An aspartate on one strand of the target offers a binder two kinds of contact: a backbone to pair with and a negatively charged side chain. The target is a ComGF family competence protein from Psychrobacillus, possibly a single domain of it, and the binder is a 125-residue nanobody. All structures and binding effects here are computed, and only experiments could confirm them.

Target sequence: MVLIMWSLYTTEKKVTDPQEVEWGLFIQYVEAYLNNVDSIMVQKSQPGIRFIKEGEEFDVEYASNVIRKQKNRLGNEPLLLNVQALKVSMEGQNITFFVTFFNGQQKEHTMYVTYSK

Starting nanobody: QVQLVETGGGLVQTGGSLRLSCKASGRTSDLGTMGWFRQAPGKERDFVAKILGNDGSTTYADSVKGRFTISRDNASNMVYLLMNNLKPEDTAVYYCAASEFAIGGGRRPSYYQYWGQGTQVTVSS

Predicted starting complex, target first:
């Protein structure tokens, strides 16, 4: 009984971990924007990417303990909270995000950019 | 800030060859794309070729495929356009262009931030 209840408790906690959910949603969101991109760069002055898609300029970048999105350098849409640090690299069409959270946890994900015709 | 200077233009007969060179100076480590455009009198600048800094991939206008080759020497910050089997319709001012972005999609001049002064290529019959 106790071992079964402990196992169920551990499984439920893992599935409902807010940070794992936020990470998954963040990755899904950014990957959806990286299709049919006209041009892309890794930002130089702060950690992030800048890309042009359908005539619009987007930034996904570190600012004030979050990763945020801007459109045409306007707005402040938070995509990921409690971020201590972001590193971004690009190799070929692969963009890699390395994220450190304030709790010390580190996450890494590589996304593929597809270009517009 | 990046400066681009083209060389290698001139007069050549139909079927001949030329190699254009473009030297980039300044903050060249920031360049994601370099390319060539050309402009005939009374016409808009047309895309010729581009090369991406991130993976060296190349793209050509249909009118020059198989005849022109773009290449880059990262050590010298040079980009070259080798033009073979030249035709009178290739006569134009050729411009070197660059952008901080990796321009994977699109061929319009508006994607490029930096431009050279141009070099004249004239192909006689």
């Amino acid at each position: 009984m106790v071992l079964i209840m402990w196992s169920l408790y551990t499984t439920e906690k893992k599935v409902t971990d807010p940070q794992e959910v936020e990470w998954g949603l963040f990755i899904q969101y950014v990957e959806a924007y990286l299709n049919n991109v006209d041009s892309i760069m890794v930002q130089k002055s702060q950690p992030g990417i800048r890309f042009i898609k359908e005539g619009e300029e987007f930034d996904v970048e570190y600012a004030s303990n979050v990763i945020r999105k801007q459109k045409n350098r306007l707005g402040n849409e938070p995509l990921l909270l409690n971020v201590q640090a972001l590193k971004v690299s690009m190799e070929g069409q692969n963009i890699t995000f390395f994220v450190t959270f304030f709790n010390g946890q580190q996450k890494e994900h590589t996304m593929y950019v597809t270009y517009s015709k | 800030q990046v400066q681009l200077v083209e060389t290698g233009g001139g007069l050549v007969q139909t079927g001949g060859s030329l190699r254009l060179s473009c030297k980039a100076s300044g903050r060249t480590s920031d360049l994601g794309t370099m390319g060539w455009f050309r402009q005939a009198p009374g016409k808009e600048r047309d895309f010729v070729a581009k090369i991406l800094g991130n993976d060296g991939s190349t793209t050509y206008a249909d009118s020059v495929k198989g005849r022109f080759t773009i290449s880059r020497d990262n050590a010298s910050n040079m980009v070259y356009l080798l033009m073979n089997n030249l035709k009178p319709e290739d006569t134009a001012v050729y411009y070197c262009a660059a952008s901080e972005f990796a321009i994977g999609g699109g061929r319009r001049p508006s994607y490029y931030q930096y431009w050279g002064q141009g070099t004249q290529v004239t192909v006689s019959s």

Numbering runs sequentially along each chain, without an antibody numbering scheme. The aspartate is target Asp38, and the nanobody's CDR3 loop lies along its strand. Binder Gly104 and Gly105 form backbone hydrogen bonds with Asp38, Ala102 does the same with target Ile40, and Phe101 and Tyr111 add aromatic packing. CDR1 touches target Lys44, and CDR2 touches target Gly92.

Every edit is to the binder. Each mutant is made from, and compared with, the best design so far, called the parent.

## Mutant 1: Phe101Tyr

The edit is Phe101Tyr, and the predicted outcome for binding is essentially no change. Either ring at this CDR3 position rests against target Ser39, Ile40, Met41, Arg50 and Ile52. The added hydroxyl seems to fit without contributing, and the parent keeps phenylalanine.

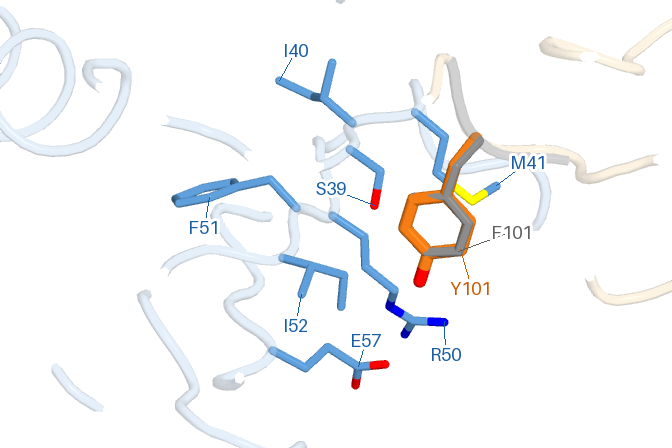
Phe101Tyr near target Met41, Arg50 and Ile52, with the old side chain gray, the new one orange and target residues blue. The close-ups each come from a single predicted structure, whose polar contacts are dashed; the text goes by what most predictions agree on, which may be fewer bonds.

## Mutant 2: Gly104Phe/Gly105Thr/Tyr111Asn

Computationally, Gly104Phe/Gly105Thr/Tyr111Asn binds far less favorably than the parent. All three original residues contact target Asp38, the glycines through their backbones and the tyrosine by packing. The mutant has no reliable placement on the target, and the blame cannot be divided among its edits.

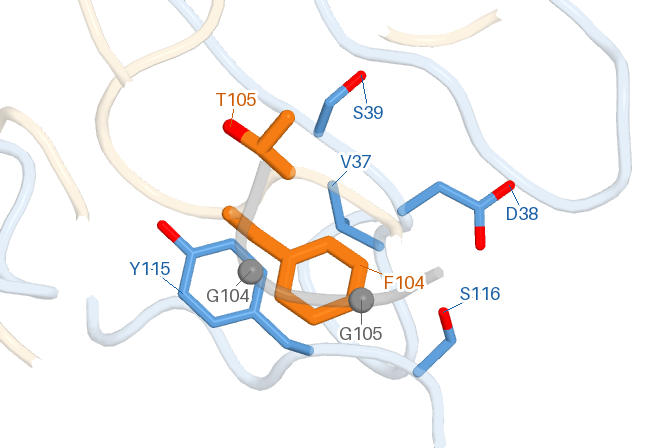
Gly104Phe and Gly105Thr laid onto the parent's pose, near target Asp38, Tyr115 and Ser116.

## Mutant 3: Gly106Ala

For Gly106Ala, the predicted binding outlook is strongly negative. The CDR3 glycine only grazes target Ser116, yet with alanine the binding mode becomes uncertain. So faint a contact does not explain the result; perhaps the loop loses useful flexibility and gains nothing in return.

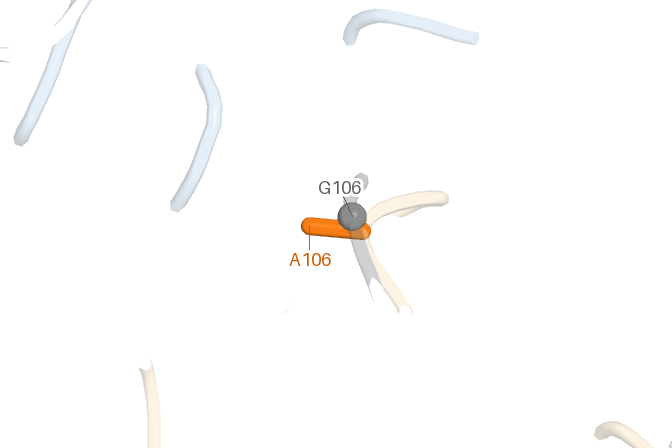
Gly106Ala, with no target residue close enough to be drawn.

## Mutant 4: Gly106Arg

Gly106Arg is predicted to enhance affinity for the target. Where glycine hardly made contact, arginine packs against target Asp38, forms a salt bridge with it and hydrogen-bonds to target Ser116. Elsewhere, binder Asp30 gains a salt bridge with target Lys44, while binder Gly105 loses its backbone bond to Asp38.

A long, positive side chain plausibly reaches partners that alanine cannot. This mutant becomes the parent.

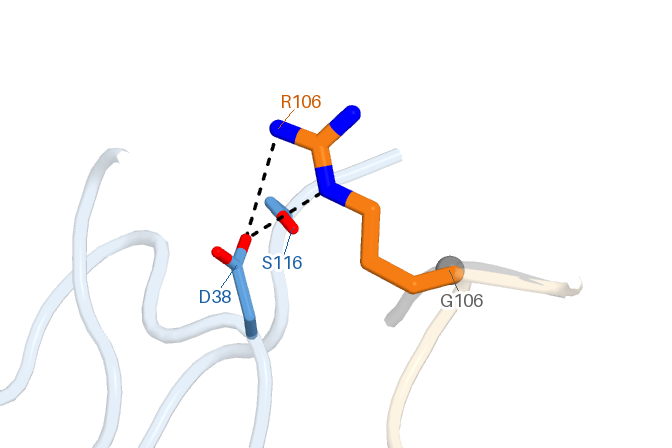
Gly106Arg with target Asp38 and Ser116.

## Mutant 5: Gly105Asn

Gly105Asn pushes predicted binding upward. In the current parent, Gly105 pairs backbone to backbone with target Ser116. Asparagine also hydrogen-bonds to that backbone, a role its small polar amide suits. The salt bridge from binder Asp30 to target Lys44 disappears, so the contacts alone do not account for the gain. Asn105 is carried forward.

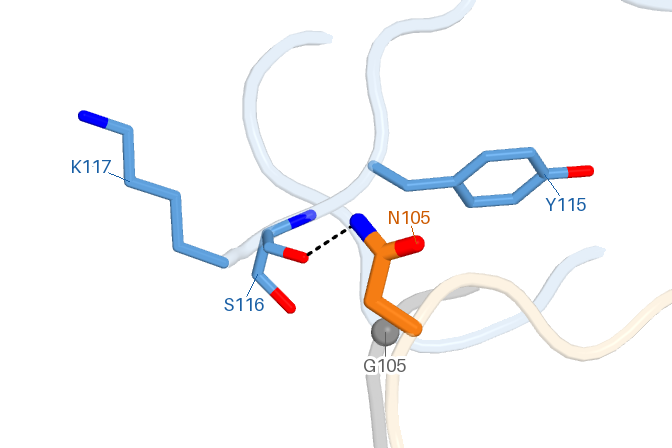
Gly105Asn beside target Tyr115, Ser116 and Lys117.

## Mutant 6: Asn105Tyr/Arg106Tyr

The edits are Asn105Tyr/Arg106Tyr, and the predicted outcome is a steep decline in binding. Two bulky rings replace the residues that hydrogen-bond to target Ser116, and the charge paired with target Asp38 is removed. No convincing complex emerges, and either edit could be responsible.

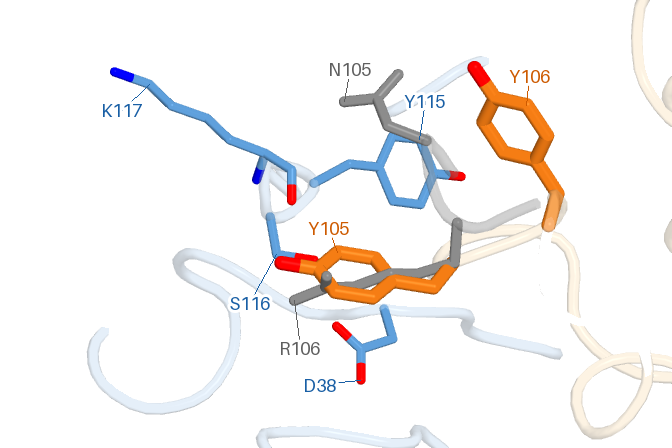
Asn105Tyr/Arg106Tyr laid onto the parent's pose, near target Asp38, Ser116 and Lys117.

## Mutant 7: Arg106Phe

In the calculations, Arg106Phe compares very unfavorably with the parent, and its position on the target is unresolved. Phenylalanine can supply neither the salt bridge to target Asp38 nor the side-chain hydrogen bond to target Ser116. Size alone is apparently not what makes arginine useful here.

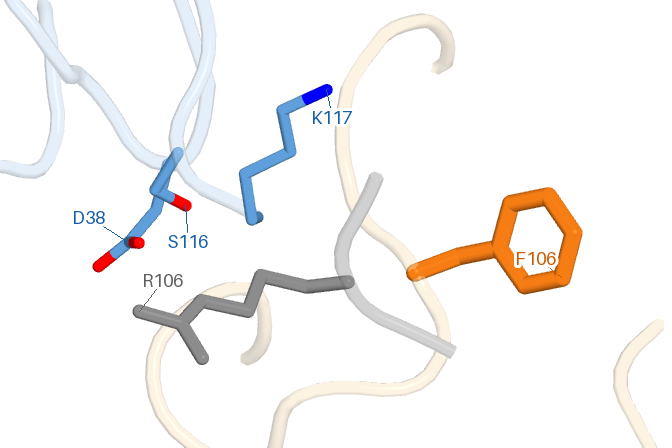
Arg106Phe with target Asp38, Ser116 and Lys117.

## Mutant 8: Asn54Asp/Glu100Pro/Asn105Arg

Asn54Asp/Glu100Pro/Asn105Arg has a very poor predicted binding outlook. In the parent, Asn54 in CDR2 and Asn105 in CDR3 hydrogen-bond to the backbones of target Gly92 and Ser116, respectively, and Glu100 packs against target Met41. The mutant has no dependable pose. Aspartate lacks an amide donor, proline restricts the backbone and arginine adds bulk and charge, but these effects cannot be separated.

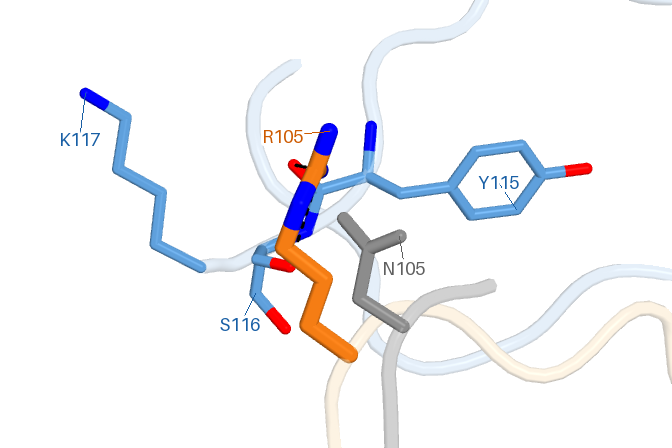
Asn105Arg near target Tyr115, Ser116 and Lys117.

## Mutant 9: Asp30Asn/Glu100Ser/Tyr111His

Asp30Asn/Glu100Ser/Tyr111His is predicted to reduce affinity sharply. The parent's Asp30 contacts target Lys44, its Glu100 contacts target Met41, and its Tyr111 both packs against and hydrogen-bonds to target Asp38. With two negative charges removed and the ring shortened, the docking is uncertain. No single edit is shown to be the cause.

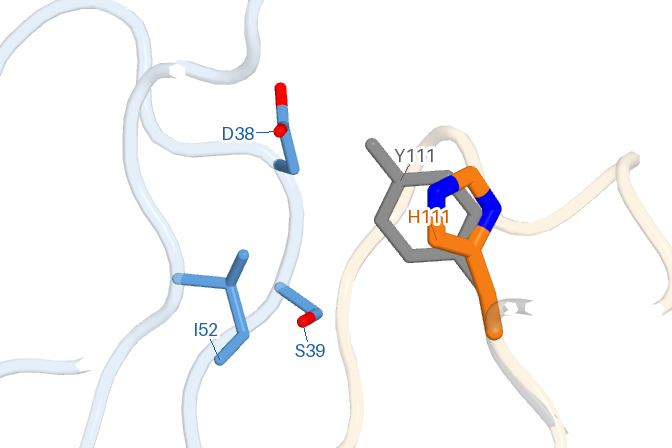
Tyr111His laid onto the parent's pose, near target Asp38, Ser39 and Ile52.

## Mutant 10: Phe101Trp/Gly104Thr

Phe101Trp/Gly104Thr drives predicted binding far downward, and the nanobody shifts on the target. Tryptophan still touches target Met41, Arg50 and Ile52, but loses Ser39 and Ile40. Threonine only brushes target Asp38 and Ser39, without glycine's backbone bond.

Binder Tyr111 also lets go of Asp38, and binder Arg106 loses its hydrogen bond to target Ser116. Either larger side chain might be prying the loop from the strand.

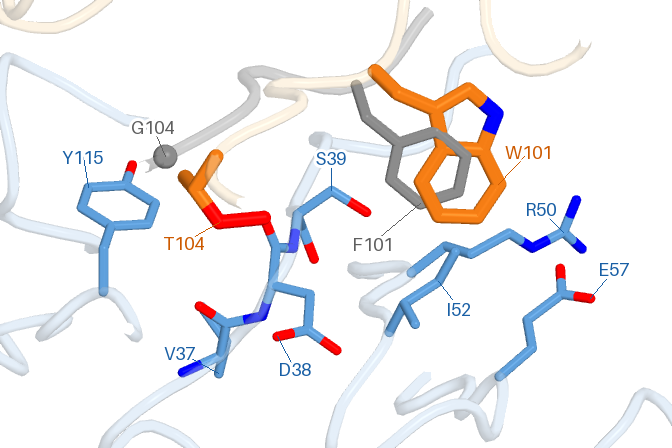
Phe101Trp/Gly104Thr with target Asp38, Ser39, Arg50 and Ile52.

## Mutant 11: Asp30Ser/Gly104Ser

With the edits Asp30Ser/Gly104Ser, the computed outcome is a large decline in binding. One serine replaces the CDR1 acid beside target Lys44, and the other replaces the glycine paired with target Asp38. The mutant cannot be placed with confidence. Position 104 is a recurring suspect, although it has not yet been edited alone.

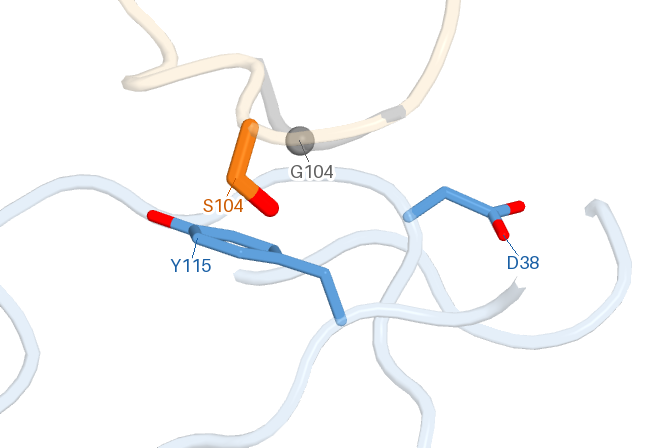
Gly104Ser laid onto the parent's pose, near target Asp38 and Tyr115.

## Mutant 12: Gly53Leu/Ala102His

As modelled, Gly53Leu/Ala102His binds more favorably than the parent. Histidine retains alanine's backbone pairing with target Ile40, adds a hydrogen bond to that residue's backbone and packs against target Met90. Position 53 in CDR2 makes no lasting target contact before or after.

The contacts point to histidine, whose ring can both pack and hydrogen-bond, but leucine could help indirectly by shaping its loop. Both edits are carried forward.

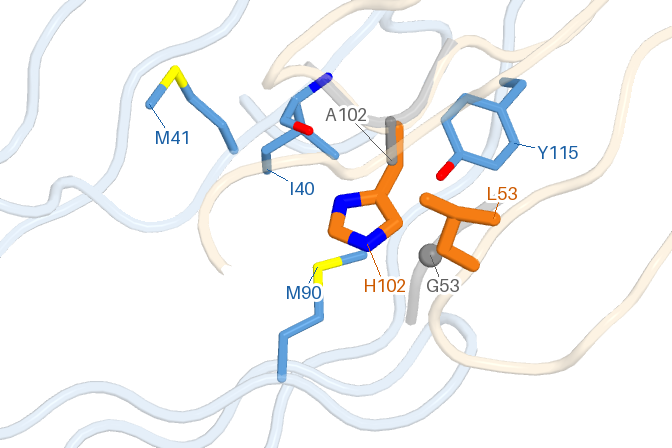
Gly53Leu/Ala102His with target Ile40, Met41, Met90 and Tyr115.

## Mutant 13: Asp55Thr

The predicted binding outlook for Asp55Thr is neutral. Both residues at this CDR2 position rest against target Gly92, which suggests that the contact does not need a negative charge. The parent keeps aspartate.

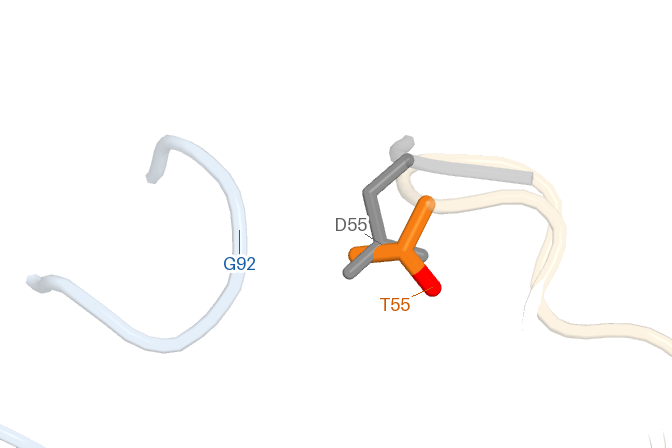
Asp55Thr beside target Gly92.

## Mutant 14: Leu52Arg/Glu100Asp/Arg106Lys

Leu52Arg/Glu100Asp/Arg106Lys is expected to enhance affinity. In CDR2, arginine packs against target Tyr115, which leucine scarcely reached. Asp100 preserves the contact with target Met41. Lys106 stays against target Asp38 but lacks arginine's salt bridge and its hydrogen bond to target Ser116. Binder Asp30 regains its salt bridge with target Lys44, while binder Asp55 leaves target Gly92.

Arginine often sits well against aromatic rings, and lysine keeps a positive charge near Asp38. Either may matter, but the gain belongs to the three edits together, and all enter the parent.

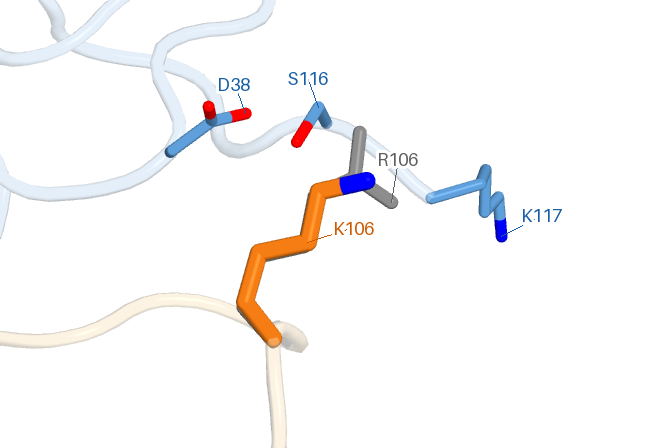
Arg106Lys with target Asp38, Ser116 and Lys117.

## Mutant 15: Gly104Ala

Gly104Ala sends predicted binding sharply downward. Alanine keeps the backbone bond to target Asp38 and adds packing against Asp38, Tyr115 and Ser116. Binder Asn54 also gains contacts with target Gly92 and Tyr115, and binder Asp100 with target Lys44.

However, binder Ile103 leaves target Ser39, binder Asn105 loses its bond to Ser116, and the Asp30 salt bridge to Lys44 breaks. Even a methyl group seems to disturb the loop's fit, so new contacts need not mean a better design. Gly104 stays.

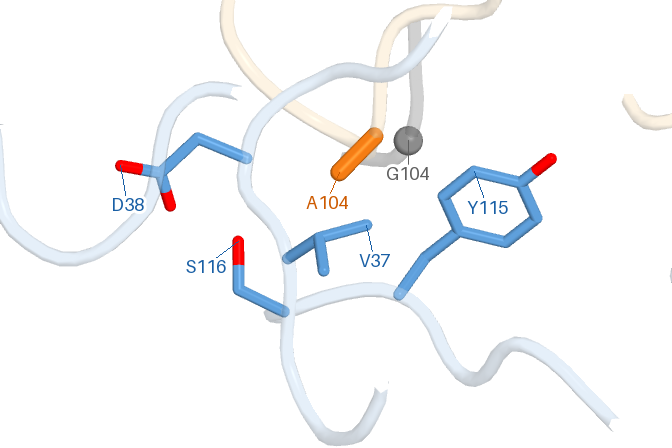
Gly104Ala among target Val37, Asp38, Tyr115 and Ser116.

## Mutant 16: Phe101Tyr

The edit Phe101Tyr is made on the current parent, and the predicted outcome is little or no change. Tyrosine covers the same target patch as phenylalanine, from Ser39 through Met41 to Arg50 and Ile52, although binder Ile103 loses its contact with Ser39. The two rings look interchangeable in both backgrounds, and phenylalanine remains.

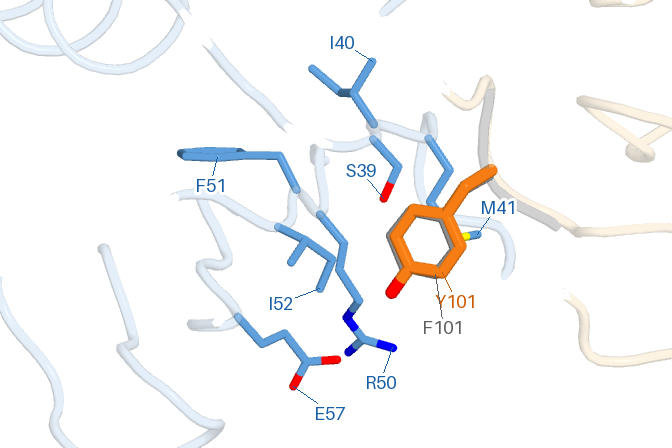
Phe101Tyr with target Ser39, Ile40, Met41, Arg50 and Ile52.

## Mutant 17: Gly104Tyr

Computationally, Gly104Tyr binds much less favorably than the parent. A large ring replaces the glycine paired with target Asp38, and no trustworthy pose results. Together with the alanine mutant, this suggests that the position needs glycine's minimal size or its backbone freedom.

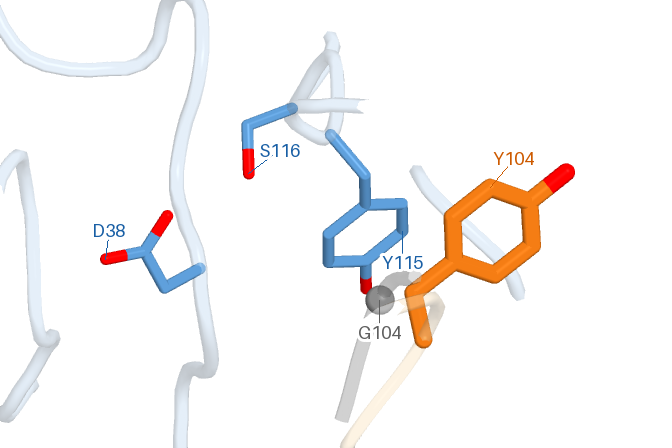
Gly104Tyr near target Asp38, Tyr115 and Ser116.

## Mutant 18: Lys106Pro

For Lys106Pro, the computed binding outlook is decidedly negative. Lysine packs against target Asp38, whereas the proline mutant has no well-defined binding mode. Proline removes the positive charge and stiffens the backbone, and either effect could contribute. The parent is unchanged.

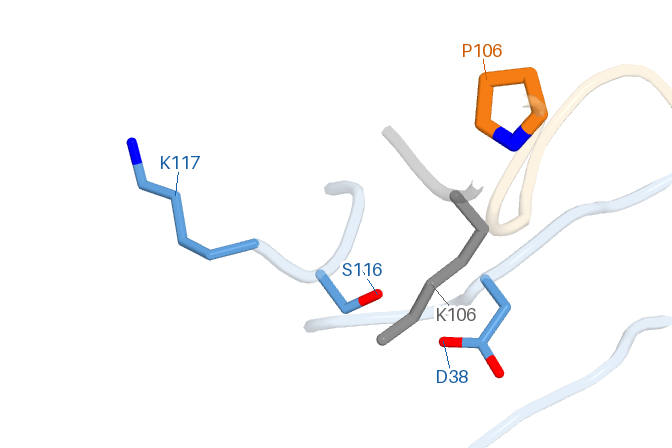
Lys106Pro laid onto the parent's pose, near target Asp38, Ser116 and Lys117.

## The design and its target

The best design is mutant 14, which differs from the start by Leu52Arg/Gly53Leu/Glu100Asp/Ala102His/Gly105Asn/Gly106Lys. It is predicted to bind far better than the starting nanobody, with a confidently modelled interface.

Final nanobody: QVQLVETGGGLVQTGGSLRLSCKASGRTSDLGTMGWFRQAPGKERDFVAKIRLNDGSTTYADSVKGRFTISRDNASNMVYLLMNNLKPEDTAVYYCAASDFHIGNKRRPSYYQYWGQGTQVTVSS

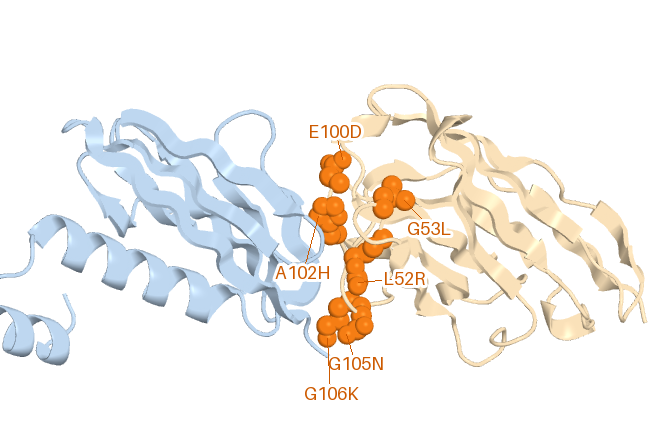
The whole final complex, with the target pale blue, the binder pale orange and side chains that differ from the start shown as orange spheres.

The predictions favor a CDR3 that pairs with the target strand, backbone to backbone, through binder position 102 at Ile40 and position 104 at Asp38. They favor phenylalanine or tyrosine at 101, over target Met41, Arg50 and Ile52, and glycine at 104. Asparagine suits 105, facing the backbone of target Ser116, and arginine or lysine suits 106, beside Asp38. Binder Tyr111 also holds Asp38, though it is never edited alone.

Histidine at 102, reaching target Met90, and arginine at 52, against target Tyr115, are favored as parts of combined edits. At the periphery, the best design keeps binder Asp30 by target Lys44, Asn54 by target Gly92 and an acid at 100 by target Met41, while position 55 accepts aspartate or threonine.

The predictions argue against adding a side chain at binder position 104, even a methyl group, and against alanine, proline or an aromatic ring at 106.